# Fitting a helical minibinder to a loop of a DUF6894 protein

The site on this DUF6894 family protein from Hyphomicrobiales posed a mixed chemical problem: a binder had to cover hydrophobic side chains while accommodating the charges and exposed loop backbone beside them. All structures and binding outcomes here were computational predictions rather than measurements.

Target sequence: MSRYFFNMVDGISISDPEGREFAGDLDGLRVEAIKDARQLISDAARSGSDISDRRFEICDEQGRLVLIVNFTEALDPEPQRPAVAAVHRR

Starting binder, 92 residues: MRRRLEEVLERRLERLERRLSRIDPELAEEFARRMFGRLFEYFLERNNADDEEEALREFQRYLSDNFVLLAAMVIRAIRRHRERKRKEEEKQ

Computed backbone of the complex, before any changes:
């Protein structure tokens, strides 16, 4: 279990004041970031602003960058889930 | 355009105030201070600290252009903090 800070960047870094505890892997963290970015993009669009050129720079408690998520990834209709493994067995 | 943005800001501020009265007004001020305090330093560095008046104008313009977004980030951070504290109380 670690805490991650979803800092929003557009030339300047807007610090996440609380962070978020998260126990999953980086794929799951990426999914969370895309959800947050969609929410922010939606809120900004209602106010007439386009923030799709921004990104999250996600840092751990030591301030180390662990993941970058561009907001354009939240607009892309391309599937974001990993392919479900075919565990058929027979 | 400005009138619509100001209306949205007023709605968000009212919702924030209601949530703050339930949680902790000092916490909301601290979260806002963490987010906004580094912005002015950025604009000073961008202007090489030579023109504080221009840095202040750019900072104020940035806040005006982005206030709804920044307010949304603060509100979400406060919700997350409250949920975390509730879970900690259940463990005690």

The site centred on the target loop from G11 to G19. From the binder's second and third helices, L39, Y42, F43, Y62 and L70 gathered around target I12 and I14, while F31, R34, M35 and A77 surrounded target P17. Binder L69 and M73 covered target M8 and L40, and binder H81 and R84 met target E18. Each variant was made from the best design so far, the incumbent, and compared with it.

## Y62→D

Relative to the incumbent, Y62→D was predicted to be far worse. The tyrosine, on helix 3, had rested against target I12 and I14, and the variant had no reliable binding pose. Placing a short, charged side chain beside those isoleucines was probably costly.

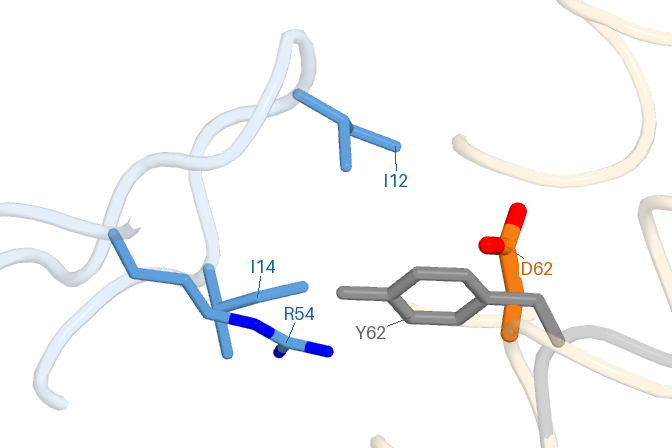
Y62→D, with the old side chain in gray, the new one in orange and target I12, I14 and R54 in blue. Here and below, any dashes link polar atoms that lie close in one sampled model; the text follows the consensus of the predictions, so the two can differ.

## L9→A

Against the target, L9→A performed better in the prediction and became the incumbent. Neither side chain at this helix 1 position made steady contact with the target, but binder F36 now reached target I14. A smaller residue may have let the helices settle differently.

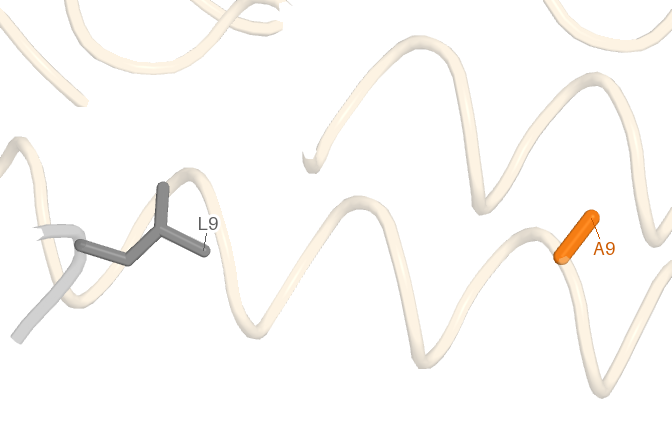
L9→A, with no target residue near enough to draw.

## F31→M + L69→E + M73→R

Predicted affinity after F31→M + L69→E + M73→R fell sharply, and no dependable pose emerged. Binder F31 had covered target P17 and E18, while L69 and M73 together covered target M8, I14, L40 and I51. Charges probably suited that hydrophobic patch poorly, though no mutation was isolated.

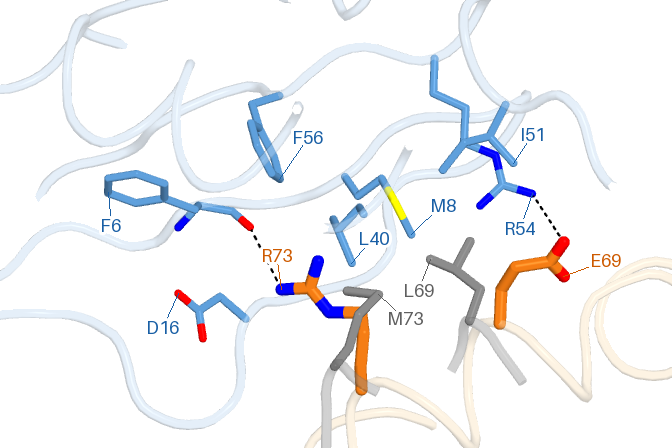
L69→E and M73→R near target M8, D16, L40, I51 and R54.

## L39→V + Y42→F + Y62→F

Compared with the incumbent, L39→V + Y42→F + Y62→F was computed to be far worse. The original residues had all touched target I12, with Y42 also meeting target G11 and Y62 target I14. Shortening the leucine and removing the hydroxyls kept the surface hydrophobic, yet left the pose uncertain and the cause unresolved.

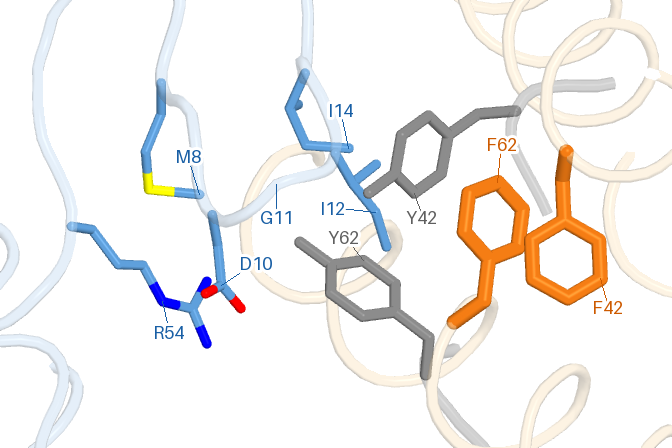
Y62→F and Y42→F near target G11, I12, I14 and R54.

## F31→Y

The F31→Y variant performed far worse than the incumbent in the modelling. The phenylalanine, on helix 2, had lain against target P17 and E18, whereas the variant could not be placed reliably. The added hydroxyl may have lacked room or a hydrogen-bond partner.

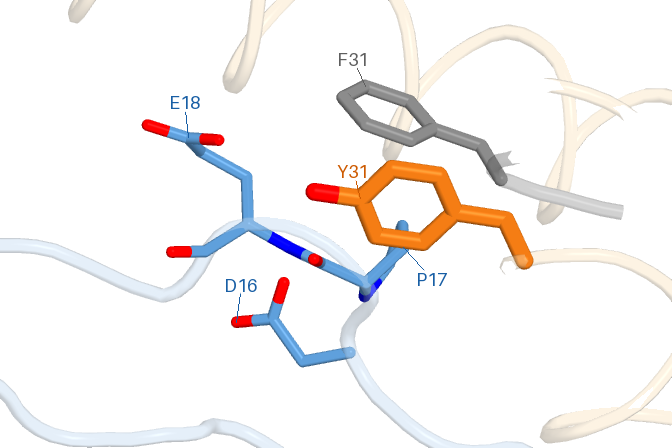
F31→Y beside target D16, P17 and E18.

## R84→A

Expected affinity after R84→A was reduced. The arginine, on helix 3, had formed a salt bridge with target E18 while lying against the like-charged target R3. Alanine made no lasting contact, and binder F36, Y42 and R80 lost interactions with target I14, G11 and G19, respectively. The bridge apparently outweighed the repulsion.

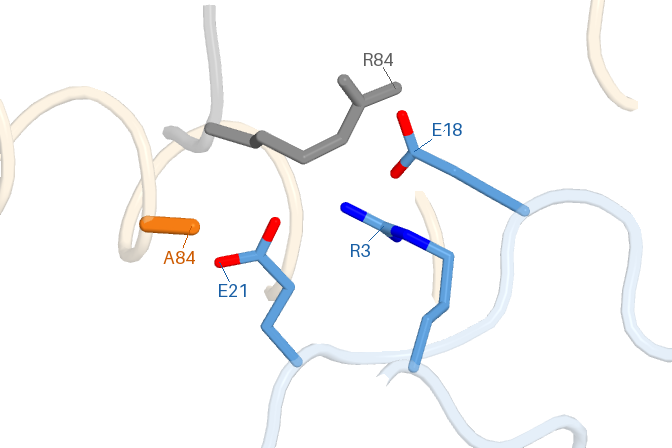
R84→A with target R3, E18 and E21.

## V68→Q

Set against the incumbent, V68→Q gave a far worse prediction, with no trustworthy pose. The valine, on helix 3, had sat against S47 in a target helix. A longer, polar side chain may have fitted badly where the helices met.

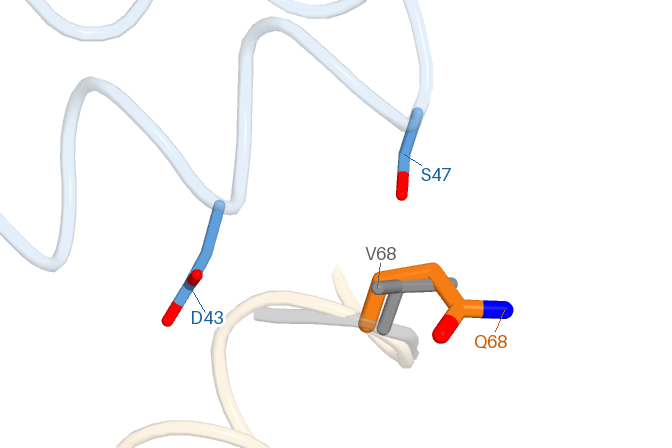
V68→Q near target D43 and S47.

## R80→K

The R80→K variant was predicted to perform far worse, and its placement became uncertain. From helix 3, the arginine had made a salt bridge with target D16 and a hydrogen bond to the backbone of target G19, despite lying against target R20. Lysine kept the charge, so arginine's reach and branched hydrogen-bonding group probably mattered.

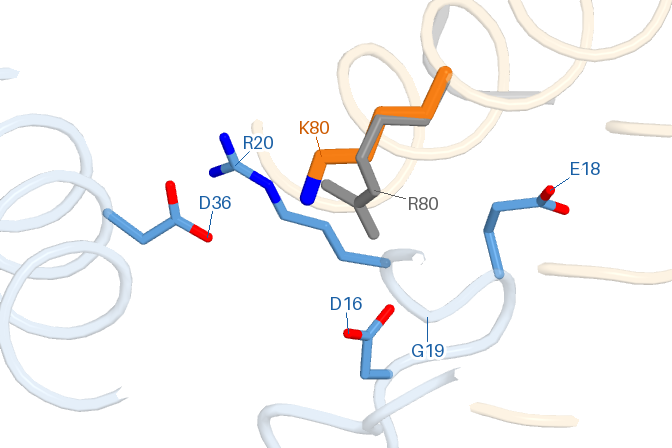
R80→K among target D16, E18, G19, R20 and D36.

## L69→F

Modelled affinity after L69→F dropped steeply. The leucine, on helix 3, had nestled among target M8, L40 and I51, and no convincing pose survived its replacement. Phenylalanine was also hydrophobic, which suggested that its size or rigid shape was the obstacle.

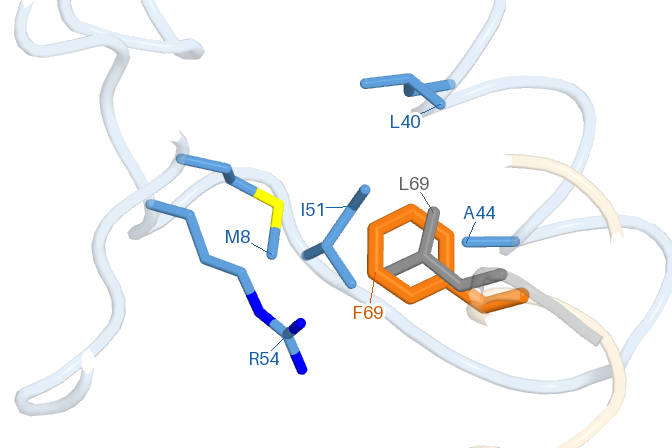
L69→F among target M8, L40, A44, I51 and R54.

## F36→L

Relative to the incumbent, F36→L came out far worse in the prediction and lacked a reliable pose. The ring, on helix 2, had touched target I14. That contact alone hardly explained so large a loss, and the ring may also have supported the binder's own fold.

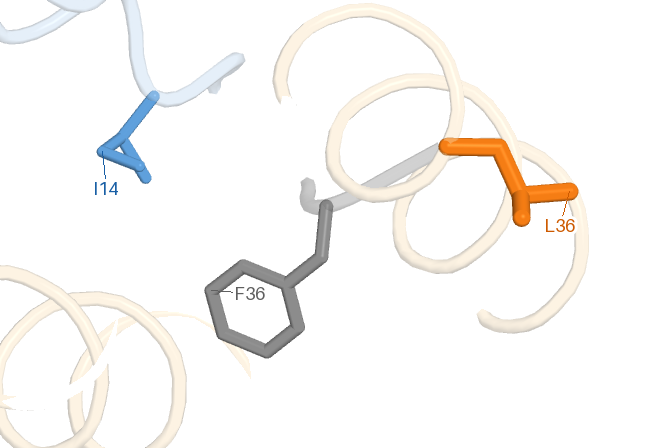
F36→L beside target I14.

## Y42→Q

Against the target, Y42→Q was predicted to perform better, and it was carried forward with L9→A. The tyrosine, on helix 2, had leaned on target G11 and I12. Glutamine lay along target I12 and S13 and hydrogen-bonded to the S13 backbone, so its flexible amide seemed a better match for the exposed loop.

Elsewhere, binder R76 and R80 gained salt bridges with target D36, and binder R84 reached target E21. Binder M35 and F36 lost contact with target I14, as did binder L39 with target I12. The polar gains apparently more than repaid the lost packing.

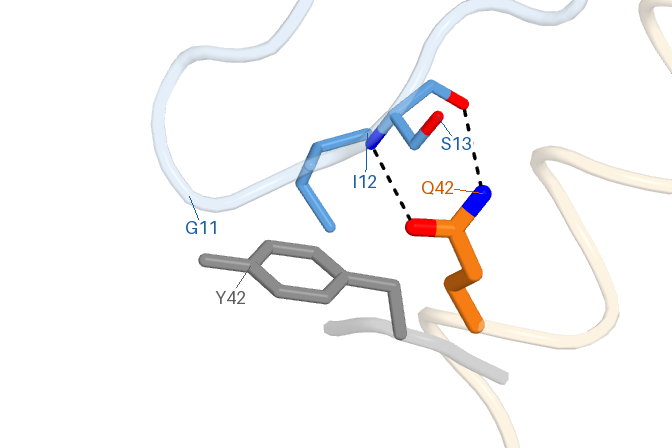
Y42→Q along target G11, I12 and S13.

## Y62→F + S64→D + H81→R

Predicted affinity after Y62→F + S64→D + H81→R improved greatly, and these helix 3 mutations all entered the incumbent. Binder Y62 had by then touched only target I12, whereas F62 also reached I14. Binder R81 stayed against target E18 and replaced histidine's hydrogen bond to it with a salt bridge. Position 64 had no steady target contact before or after.

Binder R46 also gained a hydrogen bond to the backbone of target G11, while binder R84 left target E21. Fuller hydrophobic cover and the new charge pair were both plausible causes, but their contributions could not be separated.

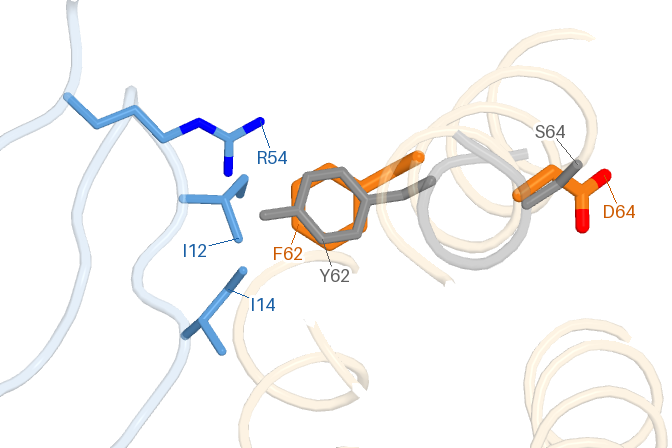
Y62→F and S64→D, shown with target I12, I14 and R54.

## R38→G + F43→Y + R76→L

Compared with the incumbent, R38→G + F43→Y + R76→L was modelled as far worse, without a dependable pose. Binder R38 had only grazed target S15 and D16, F43 had met target I12, and R76 had bridged to target D16 and D36. Lost charge pairing, a buried hydroxyl or a glycine loosening helix 2 could each have contributed.

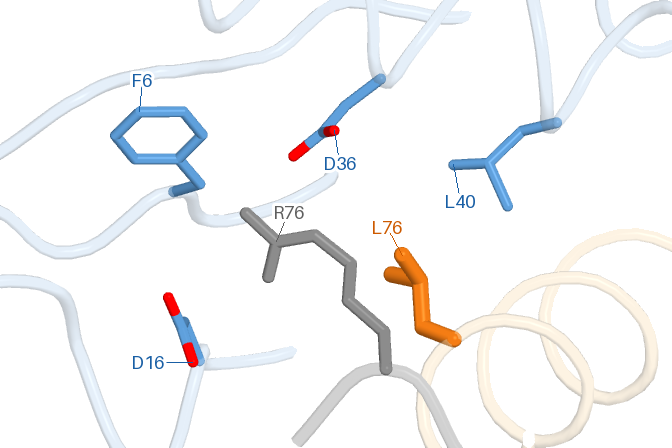
R76→L near target F6, D16, D36 and L40.

## F31→W + F43→M + N66→E

The F31→W + F43→M + N66→E variant performed far worse in the prediction and could not be placed with confidence. Binder F31 had covered target P17 and E18, F43 had touched target I12, and N66 had hydrogen-bonded to target R54. Glutamate could in principle pair with that arginine, and tryptophan may have crowded the proline, but neither was tested alone.

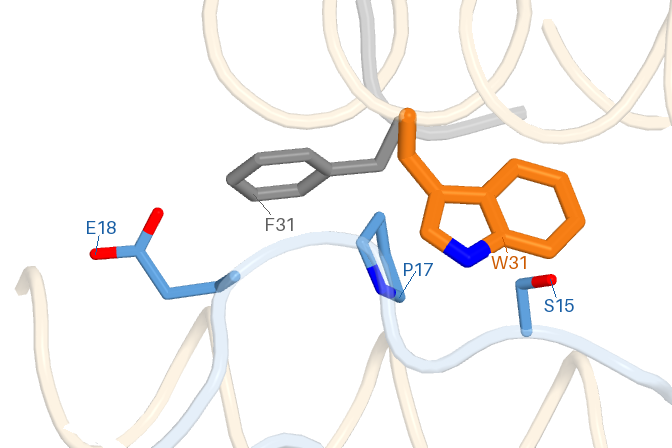
F31→W beside target S15, P17 and E18.

## V68→G

Computed affinity after V68→G was greatly reduced. Glycine gave up valine's contact with target S47, while binder F43 lost target I12 and binder F62 lost target I14. Together with the glutamine result, this suggested a need for a compact nonpolar side chain, though glycine may also have weakened helix 3.

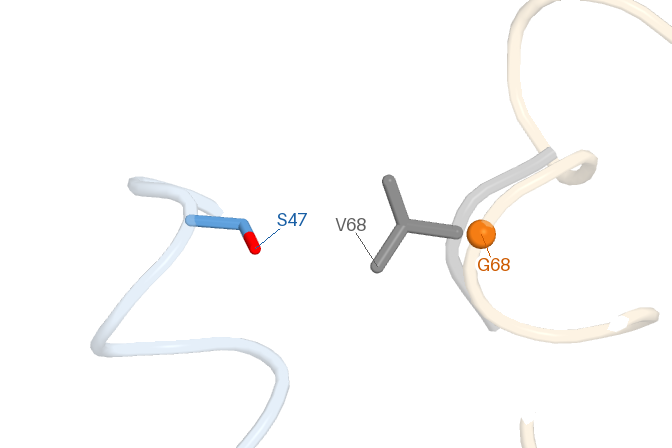
V68→G opposite target S47.

## Q42→E + R46→A + R76→F

Next to the incumbent, Q42→E + R46→A + R76→F was predicted to be far worse, and its pose was unresolved. Binder Q42 and R46 had flanked target I12 and hydrogen-bonded to the target backbone at S13 and G11, while binder R76 paired with target D16 and D36. The combination removed hydrogen-bond donors and made the binder more negative, which probably suited these partners poorly.

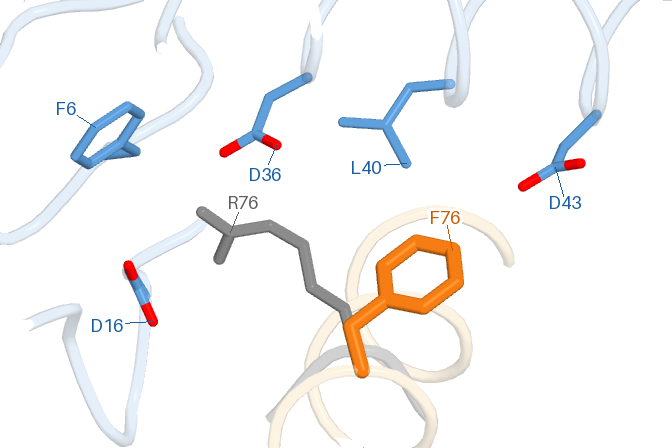
R76→F near target F6, D16, D36, L40 and D43.

## R34→K

Against the target, R34→K was expected to perform worse than the incumbent. Lysine at this helix 2 position still touched target P17 but lacked arginine's hydrogen bond to its backbone. Binder F43 and F62 also lost target I12 and I14, respectively, suggesting that the bond helped align the binder along the loop.

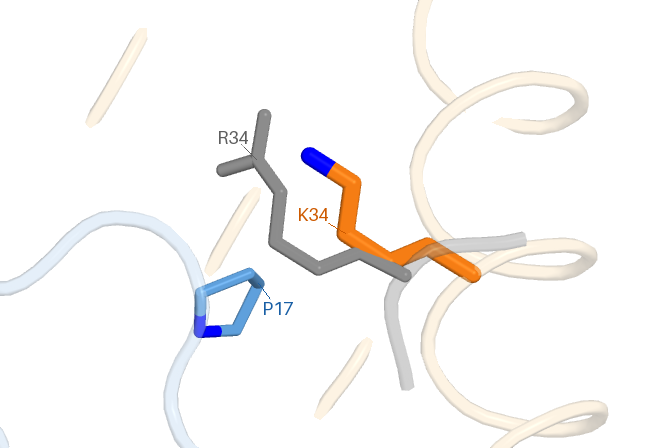
R34→K beside target P17.

## L9→A + Y42→Q + Y62→F + S64→D + H81→R

The best design overall carried these five mutations. It was predicted to bind far better than the starting design, and its interface was modelled with confidence.

Final sequence: MRRRLEEVAERRLERLERRLSRIDPELAEEFARRMFGRLFEQFLERNNADDEEEALREFQRFLDDNFVLLAAMVIRAIRRRRERKRKEEEKQ

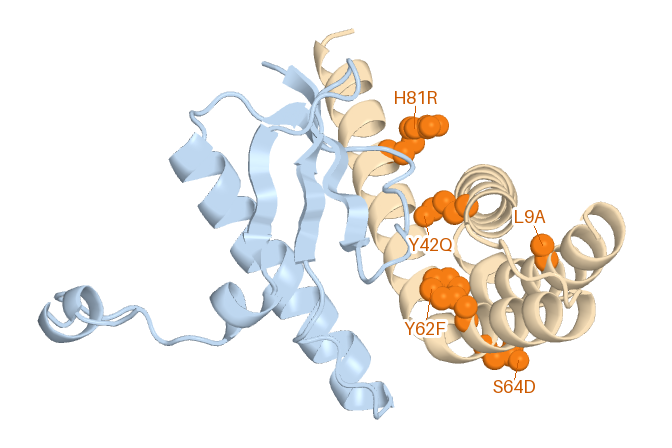
The whole final complex, with the target in pale blue, the binder in pale orange and the side chains changed from the start as orange spheres.

## What the target asked of a binder

The predictions favored a closely fitted hydrophobic centre. Binder L39, F43, F62 and L70 covered target I12 and I14, while binder L69 and M73 covered the patch formed by target M8, L40 and I51. Phenylalanine at binder position 31 suited target P17, and valine at 68 suited target S47.

Around that centre, they favored hydrogen-bond donors facing the loop backbone, with binder R34, Q42 and R46 reaching target P17, S13 and G11, respectively. Binder N66 kept its hydrogen bond to target R54. Arginines met the acidic residues: binder R76 at target D16 and D36, R80 at target D36, and R81 and R84 at target E18.

Single mutations argued against larger side chains at binder positions 31 and 69, leucine at 36, aspartate at 62, glutamine or glycine at 68, and alanine at 84. Charges at 69 and 73 and the loss of R76 were disfavored only in combinations, so those warnings were less certain. At 34 and 80, positive charge alone was not enough, and the predictions favored arginine over lysine.